Designing a nanobody against a DUF6876 domain-containing protein

The target was a DUF6876 domain-containing protein from Xanthocytophaga.

Target sequence: MIASSMNESSSNGSSNRIPNLNQQLAHFTGSEYYYRHMLSRLYYTEGVQYLAQTYRCYWLLDKILIEAALNKNLLKEDFQVWKLTWLREDVFELHCLDGNDRELFKEVIPYSDFVADHLTLWFSDGVLLLPTEY

Starting nanobody, numbered sequentially along the chain: QVQLQESGGGLVQAGGSLRLSCKASGITVSNYAMTWYRQAPGKERELVALITTDGYIATVDSVKGRFTISRDNVQNTVYLEMNNLKPEDTAVYYCNAVDMAREVEYWGQGTQVTVSS

Folding the sequences together gives this model.
Amino acid sequence: MIASSMNESSSNGSSNRIPNLNQQLAHFTGSEYYYRHMLSRLYYTEGVQYLAQTYRCYWLLDKILIEAALNKNLLKEDFQVWKLTWLREDVFELHCLDGNDRELFKEVIPYSDFVADHLTLWFSDGVLLLPTEY
Amino acid sequence: QVQLQESGGGLVQAGGSLRLSCKASGITVSNYAMTWYRQAPGKERELVALITTDGYIATVDSVKGRFTISRDNVQNTVYLEMNNLKPEDTAVYYCNAVDMAREVEYWGQGTQVTVSS
Repeated sequence: MIASSMNESSSNGSSNRIPNLNQQLAHFTGSEYYYRHMLSRLYYTEGVQYLAQTYRCYWLLDKILIEAALNKNLLKEDFQVWKLTWLREDVFELHCLDGNDRELFKEVIPYSDFVADHLTLWFSDGVLLLPTEY
Repeated sequence: QVQLQESGGGLVQAGGSLRLSCKASGITVSNYAMTWYRQAPGKERELVALITTDGYIATVDSVKGRFTISRDNVQNTVYLEMNNLKPEDTAVYYCNAVDMAREVEYWGQGTQVTVSS
């Protein structure tokens, strides 16, 4: 589950990081093509595909979509808000909320080289998407 | 020619144990994400457990703590160890191999597991 990406420079922890990756992805405002995630049989958008490829975080798609497919607390939720948040060093927290900020899932990710402090994805009707693609 | 051959199914009483095997030929299991699915009569096929190429393991909540997936790269075989079996585990169990980069997948023919009370 270790994502590989390179930071070109480092001065201290959070100061070299992208504060909110969603801002870098805001030009994705919809999707004409939906990618099938073969392990979970669920789908993701063009914007999510670009995210995974560009920032080398296919592991995050795997984690989210496998949980969405297998976790009984998530199976009945048509709408899920997934947040990846940097905690310290290489440690992240992956958090899933429903549309009313109720916690459905939380896990500490003990190591990732993910370059952003915050990323929000939505899962709606079997599709993982960027909020701007809704 | 790629083949996935499941074995180890059968009839077992509730509370019993079985170990399913999926022996692969024509592929190397460590290069694929390997998954066990099951399908009970009248129901859709459901994911039971998987192991990715980098060793990440996931299992469906209904079997967590009872079923364990593992991979033996020397034998080119994936296992599903099933303990404390329940009648609702009765299904045909299928092995699946996925290469996500090439968008290729293979299925075994399935092995029947029947759990009686």

All structures and binding effects described here were computed rather than measured.

In the first round, the Tyr56Ile/Thr59Ile/Met100Val/Glu105His variant was predicted to be far less able to bind than the starting nanobody. Originally, Tyr56 in CDR2 lay against target Ile66, while in CDR3 Met100 met target Leu39 and Glu105 formed a salt bridge with target Arg41. The variant could not be placed reliably, so no single change could be blamed.

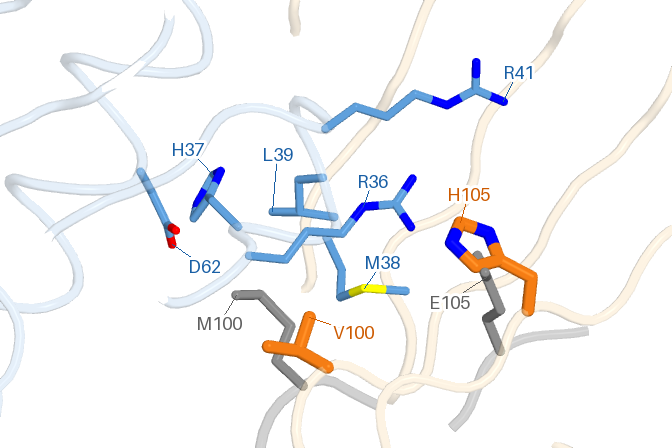
Met100Val/Glu105His near target Met38, Leu39 and Arg41, with old side chains gray, new ones orange and target residues blue. The close-ups each come from a single predicted structure, whose polar contacts are dashed; the text goes by what most predictions agree on, which may be fewer bonds.

Met100Thr/Ala101Pro, compared with the starting design, was predicted to enhance affinity and became the running best. Position 100 exchanged target Leu39 for the helical Tyr58, which the previously unengaged position 101 also reached. Binder Tyr56 gained a hydrogen bond to target Glu67, although two framework contacts disappeared. Proline restricts the backbone and may have steadied CDR3 against the aromatic ring.

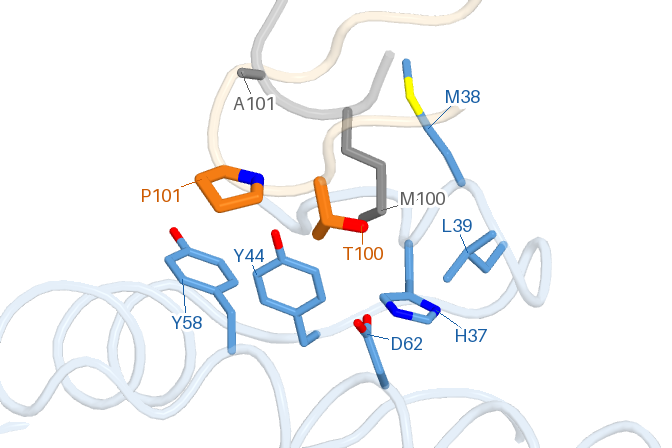
Met100Thr/Ala101Pro near target Leu39 and Tyr58.

Computed affinity following Leu50Asn/Asp54Ser/Thr100Phe/Pro101Ser turned out far lower. The changes replaced both CDR3 residues resting on target Tyr58 and put a polar amide in CDR2 where leucine had met target Ile66. No dependable binding arrangement emerged.

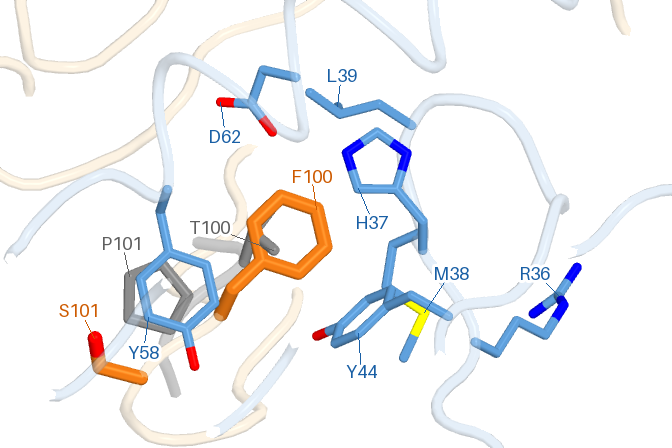
Thr100Phe/Pro101Ser near target Met38, Tyr44 and Tyr58.

The Asn31Asp/Asp54Gly/Pro101Ala/Glu103Gly variant was expected to bind less well than the running best. Ala101 still reached target Tyr58, but Gly54 gave up faint contacts with the target's N-terminus and Trp59, and binder Tyr37 and Glu105 lost their bonds to target Arg41. Adding glycines and removing proline may have loosened the loops.

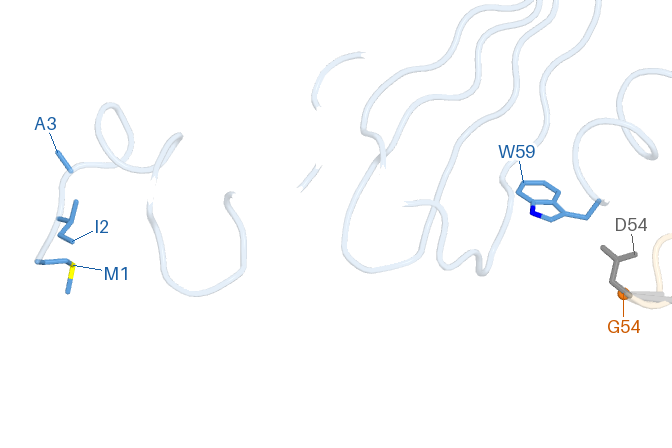
Asp54Gly near target Met1, Ile2 and Trp59.

Leu50Glu/Asp54Ile/Val104Glu was predicted to reduce affinity sharply. No credible complex was obtained, but a charge in place of Leu50 would plausibly be a poor partner for the nonpolar target Ile66.

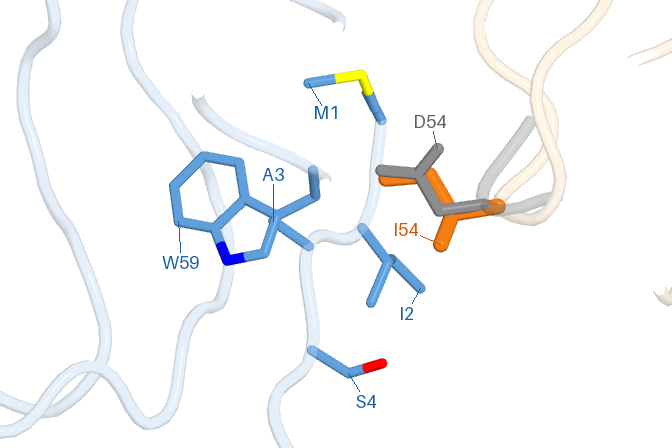
Asp54Ile, laid onto the earlier design's pose, near target Met1, Ile2 and Trp59.

Modelled affinity following Thr35Val/Asp54Tyr/Tyr56Phe turned out far higher, and this became the running best. Where Asp54 had only grazed the target, Tyr54 packed against target Trp59 and Asp62 and hydrogen-bonded to the Trp59 backbone. Val35 in CDR1 remained marginal to target Leu39, and Phe56 kept target Lys63 and Ile66 but lost Met1 and the Glu67 bond. The new ring at 54 was the likeliest contributor, though it was not tested alone. The bonds to target Arg41 vanished here too, suggesting that they were dispensable.

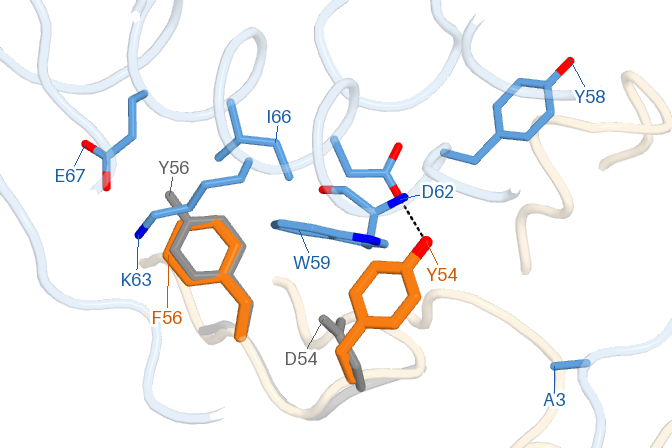
Asp54Tyr/Tyr56Phe near target Trp59, Asp62, Lys63 and Ile66.

The Phe56Tyr/Glu103Gln variant was predicted to bind about as well as the running best and was not retained. Tyr56 recovered its hydrogen bond to target Glu67, while Gln103, replacing a loosely engaged glutamate, packed against target Met38 and bonded to target Tyr44. Such bonds may do little more than replace those made with water.

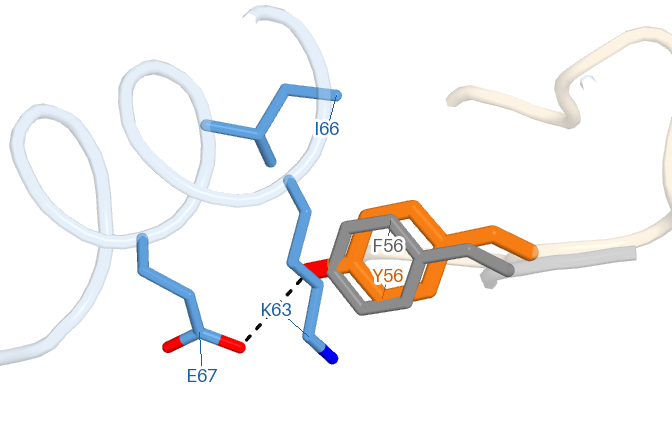
Phe56Tyr near target Lys63, Ile66 and Glu67.

Ala58Leu/Glu105Tyr, compared with the running best, was predicted to reduce affinity greatly. The original binder residues had made only glancing contact, Ala58 in CDR2 with target Ile66 and Leu70, and Glu105 with target Met38. Both replacements added bulk, but without a reliable structure the cause remained unclear.

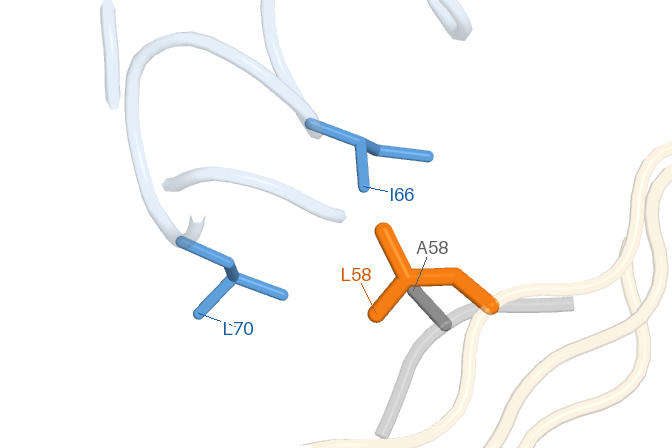
Ala58Leu near target Ile66 and Leu70.

Predicted affinity following Leu50Asn/Ala58Leu/Arg102Lys/Val104Leu was lower. Leu58 packed against target Ile66, Glu67 and Leu70, but Asn50 only brushed Ile66, and binder Phe56 lost it. Positions 102 and 104 stayed peripheral. The larger residue at 58 may have displaced its neighbours' packing.

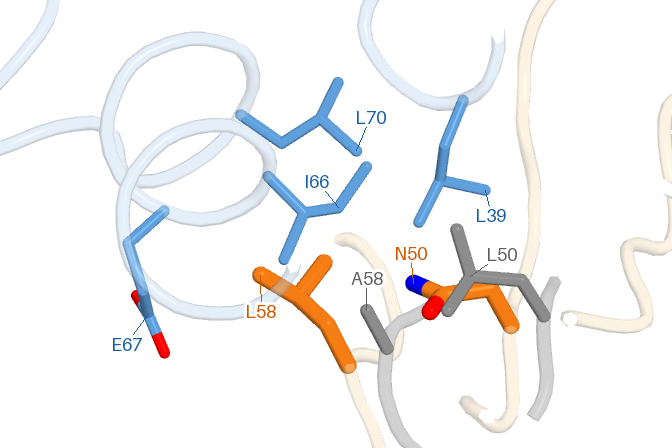
Leu50Asn/Ala58Leu near target Leu39, Ile66 and Leu70.

The Ala58Leu/Val104Thr variant was also expected to bind less well. Leu58 again met target Ile66 and Leu70, Thr104 skimmed target Met38 as valine had, and binder Glu105 regained its salt bridge to target Arg41. These contacts did not explain the decline, although leucine at 58 was common to three weaker variants.

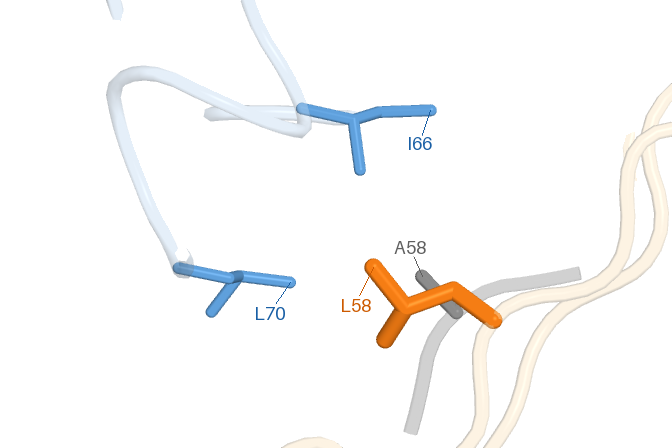
Ala58Leu near target Ile66 and Leu70.

Phe56Tyr/Thr100Arg was predicted to reduce affinity substantially. Tyr56 kept the same packing partners, and Arg100 added a salt bridge to target Asp62, but binder Pro101 lost target Tyr58. Since Phe56Tyr had been tolerated alongside Glu103Gln, the long, charged arginine was the more probable cause.

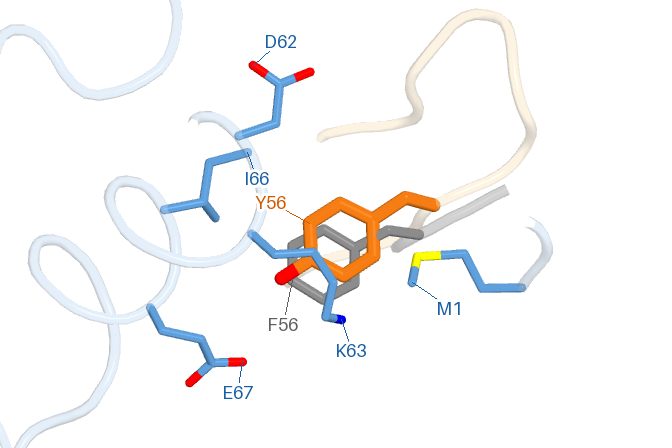
Phe56Tyr near target Asp62, Lys63 and Ile66.

Computed affinity following Asn31Asp/Ala33Gly/Phe56Tyr/Glu103Gln turned out higher, giving a new running best. In CDR1, Asp31 made no steady contact and Gly33 largely released target Leu39, which binder Leu50 took up. Tyr56 lay against target Met1 and Ile66, Gln103 packed on target Tyr35 and bonded to the Arg36 backbone, and binder Thr100 gained target His37. Phe56Tyr/Glu103Gln alone had been neutral, which implicated the CDR1 pair, perhaps because removing the methyl group at 33 let neighbouring residues settle closer.

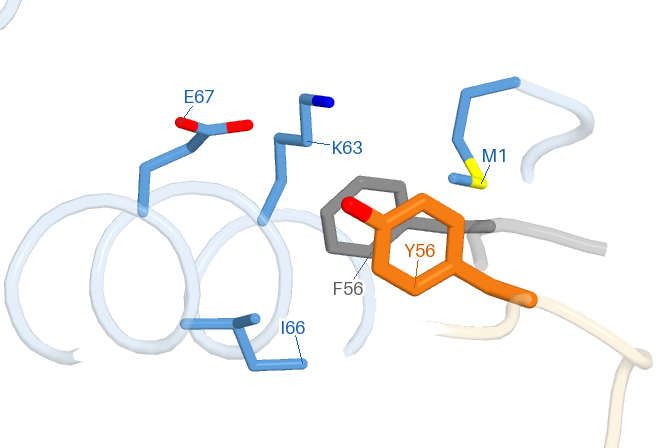
Phe56Tyr near target Met1, Lys63 and Ile66.

The Leu50Phe/Thr100Asn variant was predicted to be far less able to bind. Phe50 retained target Leu39 and Ile66. Thr100 had nestled among target His37, Met38, Tyr44 and Tyr58, bonding to the Met38 backbone. Asn100 kept that bond but no longer packed against either tyrosine, bonding to Tyr44 instead. Losing threonine's methyl group or crowding position 50 could each have been responsible.

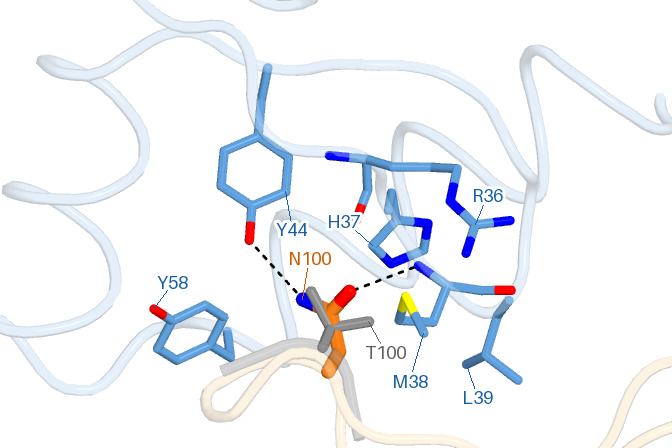
Thr100Asn near target His37, Met38, Tyr44 and Tyr58.

Gly33Ile/Tyr54Leu/Tyr56Val/Thr100Ser was expected to weaken binding greatly. The nanobody shifted, with Ile33 meeting target Leu39 and binder Leu50 losing it. Leu54 no longer held target Met1, Trp59 or Asp62, Val56 lost target Ile66, and Ser100 was left with only a hydrogen bond to Asp62. The smaller side chains apparently could not cover the same surface.

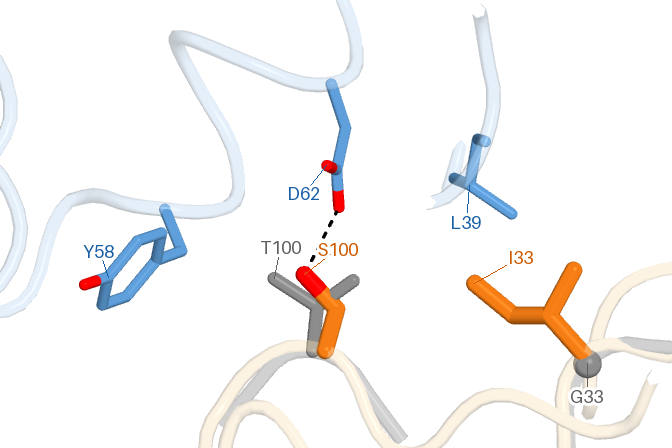
Gly33Ile/Thr100Ser, with the old binder laid onto the new pose, near target Leu39, Tyr58 and Asp62.

Modelled affinity following Thr100Met/Pro101Arg turned out far lower. Met100 touched target His37, Met38 and Leu39 but lost both tyrosines and the backbone bond, and Arg101 found no steady partner. Neither residue now reached target Tyr58, which probably outweighed the framework contacts gained.

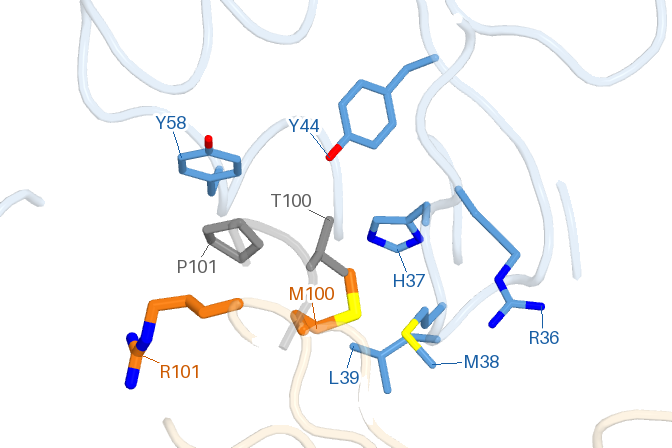
Thr100Met/Pro101Arg near target Met38, Leu39, Tyr44 and Tyr58.

The best design overall came from the twelfth round. It carried Asn31Asp/Ala33Gly/Thr35Val/Asp54Tyr/Met100Thr/Ala101Pro/Glu103Gln, had a confidently modelled interface and was predicted to bind far better than the starting nanobody.

Final sequence: QVQLQESGGGLVQAGGSLRLSCKASGITVSDYGMVWYRQAPGKERELVALITTYGYIATVDSVKGRFTISRDNVQNTVYLEMNNLKPEDTAVYYCNAVDTPRQVEYWGQGTQVTVSS

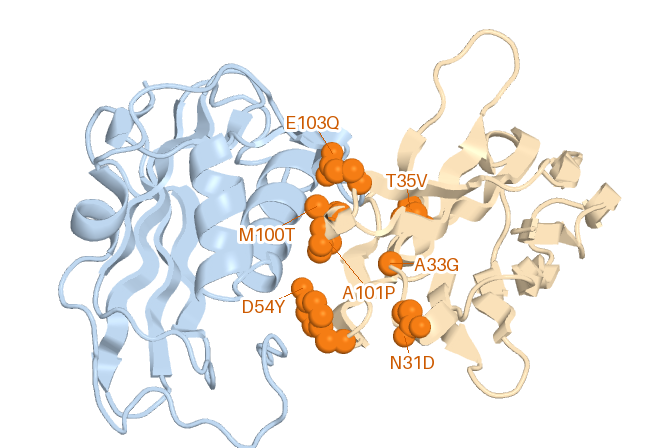
The whole final complex, with the target pale blue, the binder pale orange and side chains that differ from the start as orange spheres.

For this target, the predictions favored a compact threonine at binder position 100, able to bond to the target Met38 backbone while packing against Tyr44 and Tyr58, with proline beside it. They also favored tyrosine at 54 against target Trp59 and Asp62, an aromatic ring at 56 against target Ile66, and leucine at 50 between target Leu39 and Ile66. Binder Leu47 and Val98 supplied further nonpolar packing on target Leu70 and on Met38 and Leu39, respectively, while Gln103 and Glu105 offered polar partners to target Arg36 and Arg41. Small residues were preferred at 33 and 58. Although most changes were tested only in combination, the predictions argued against replacing Thr100 or Leu50, adding bulk at 58, or gaining a salt bridge at the cost of packing on target Tyr58.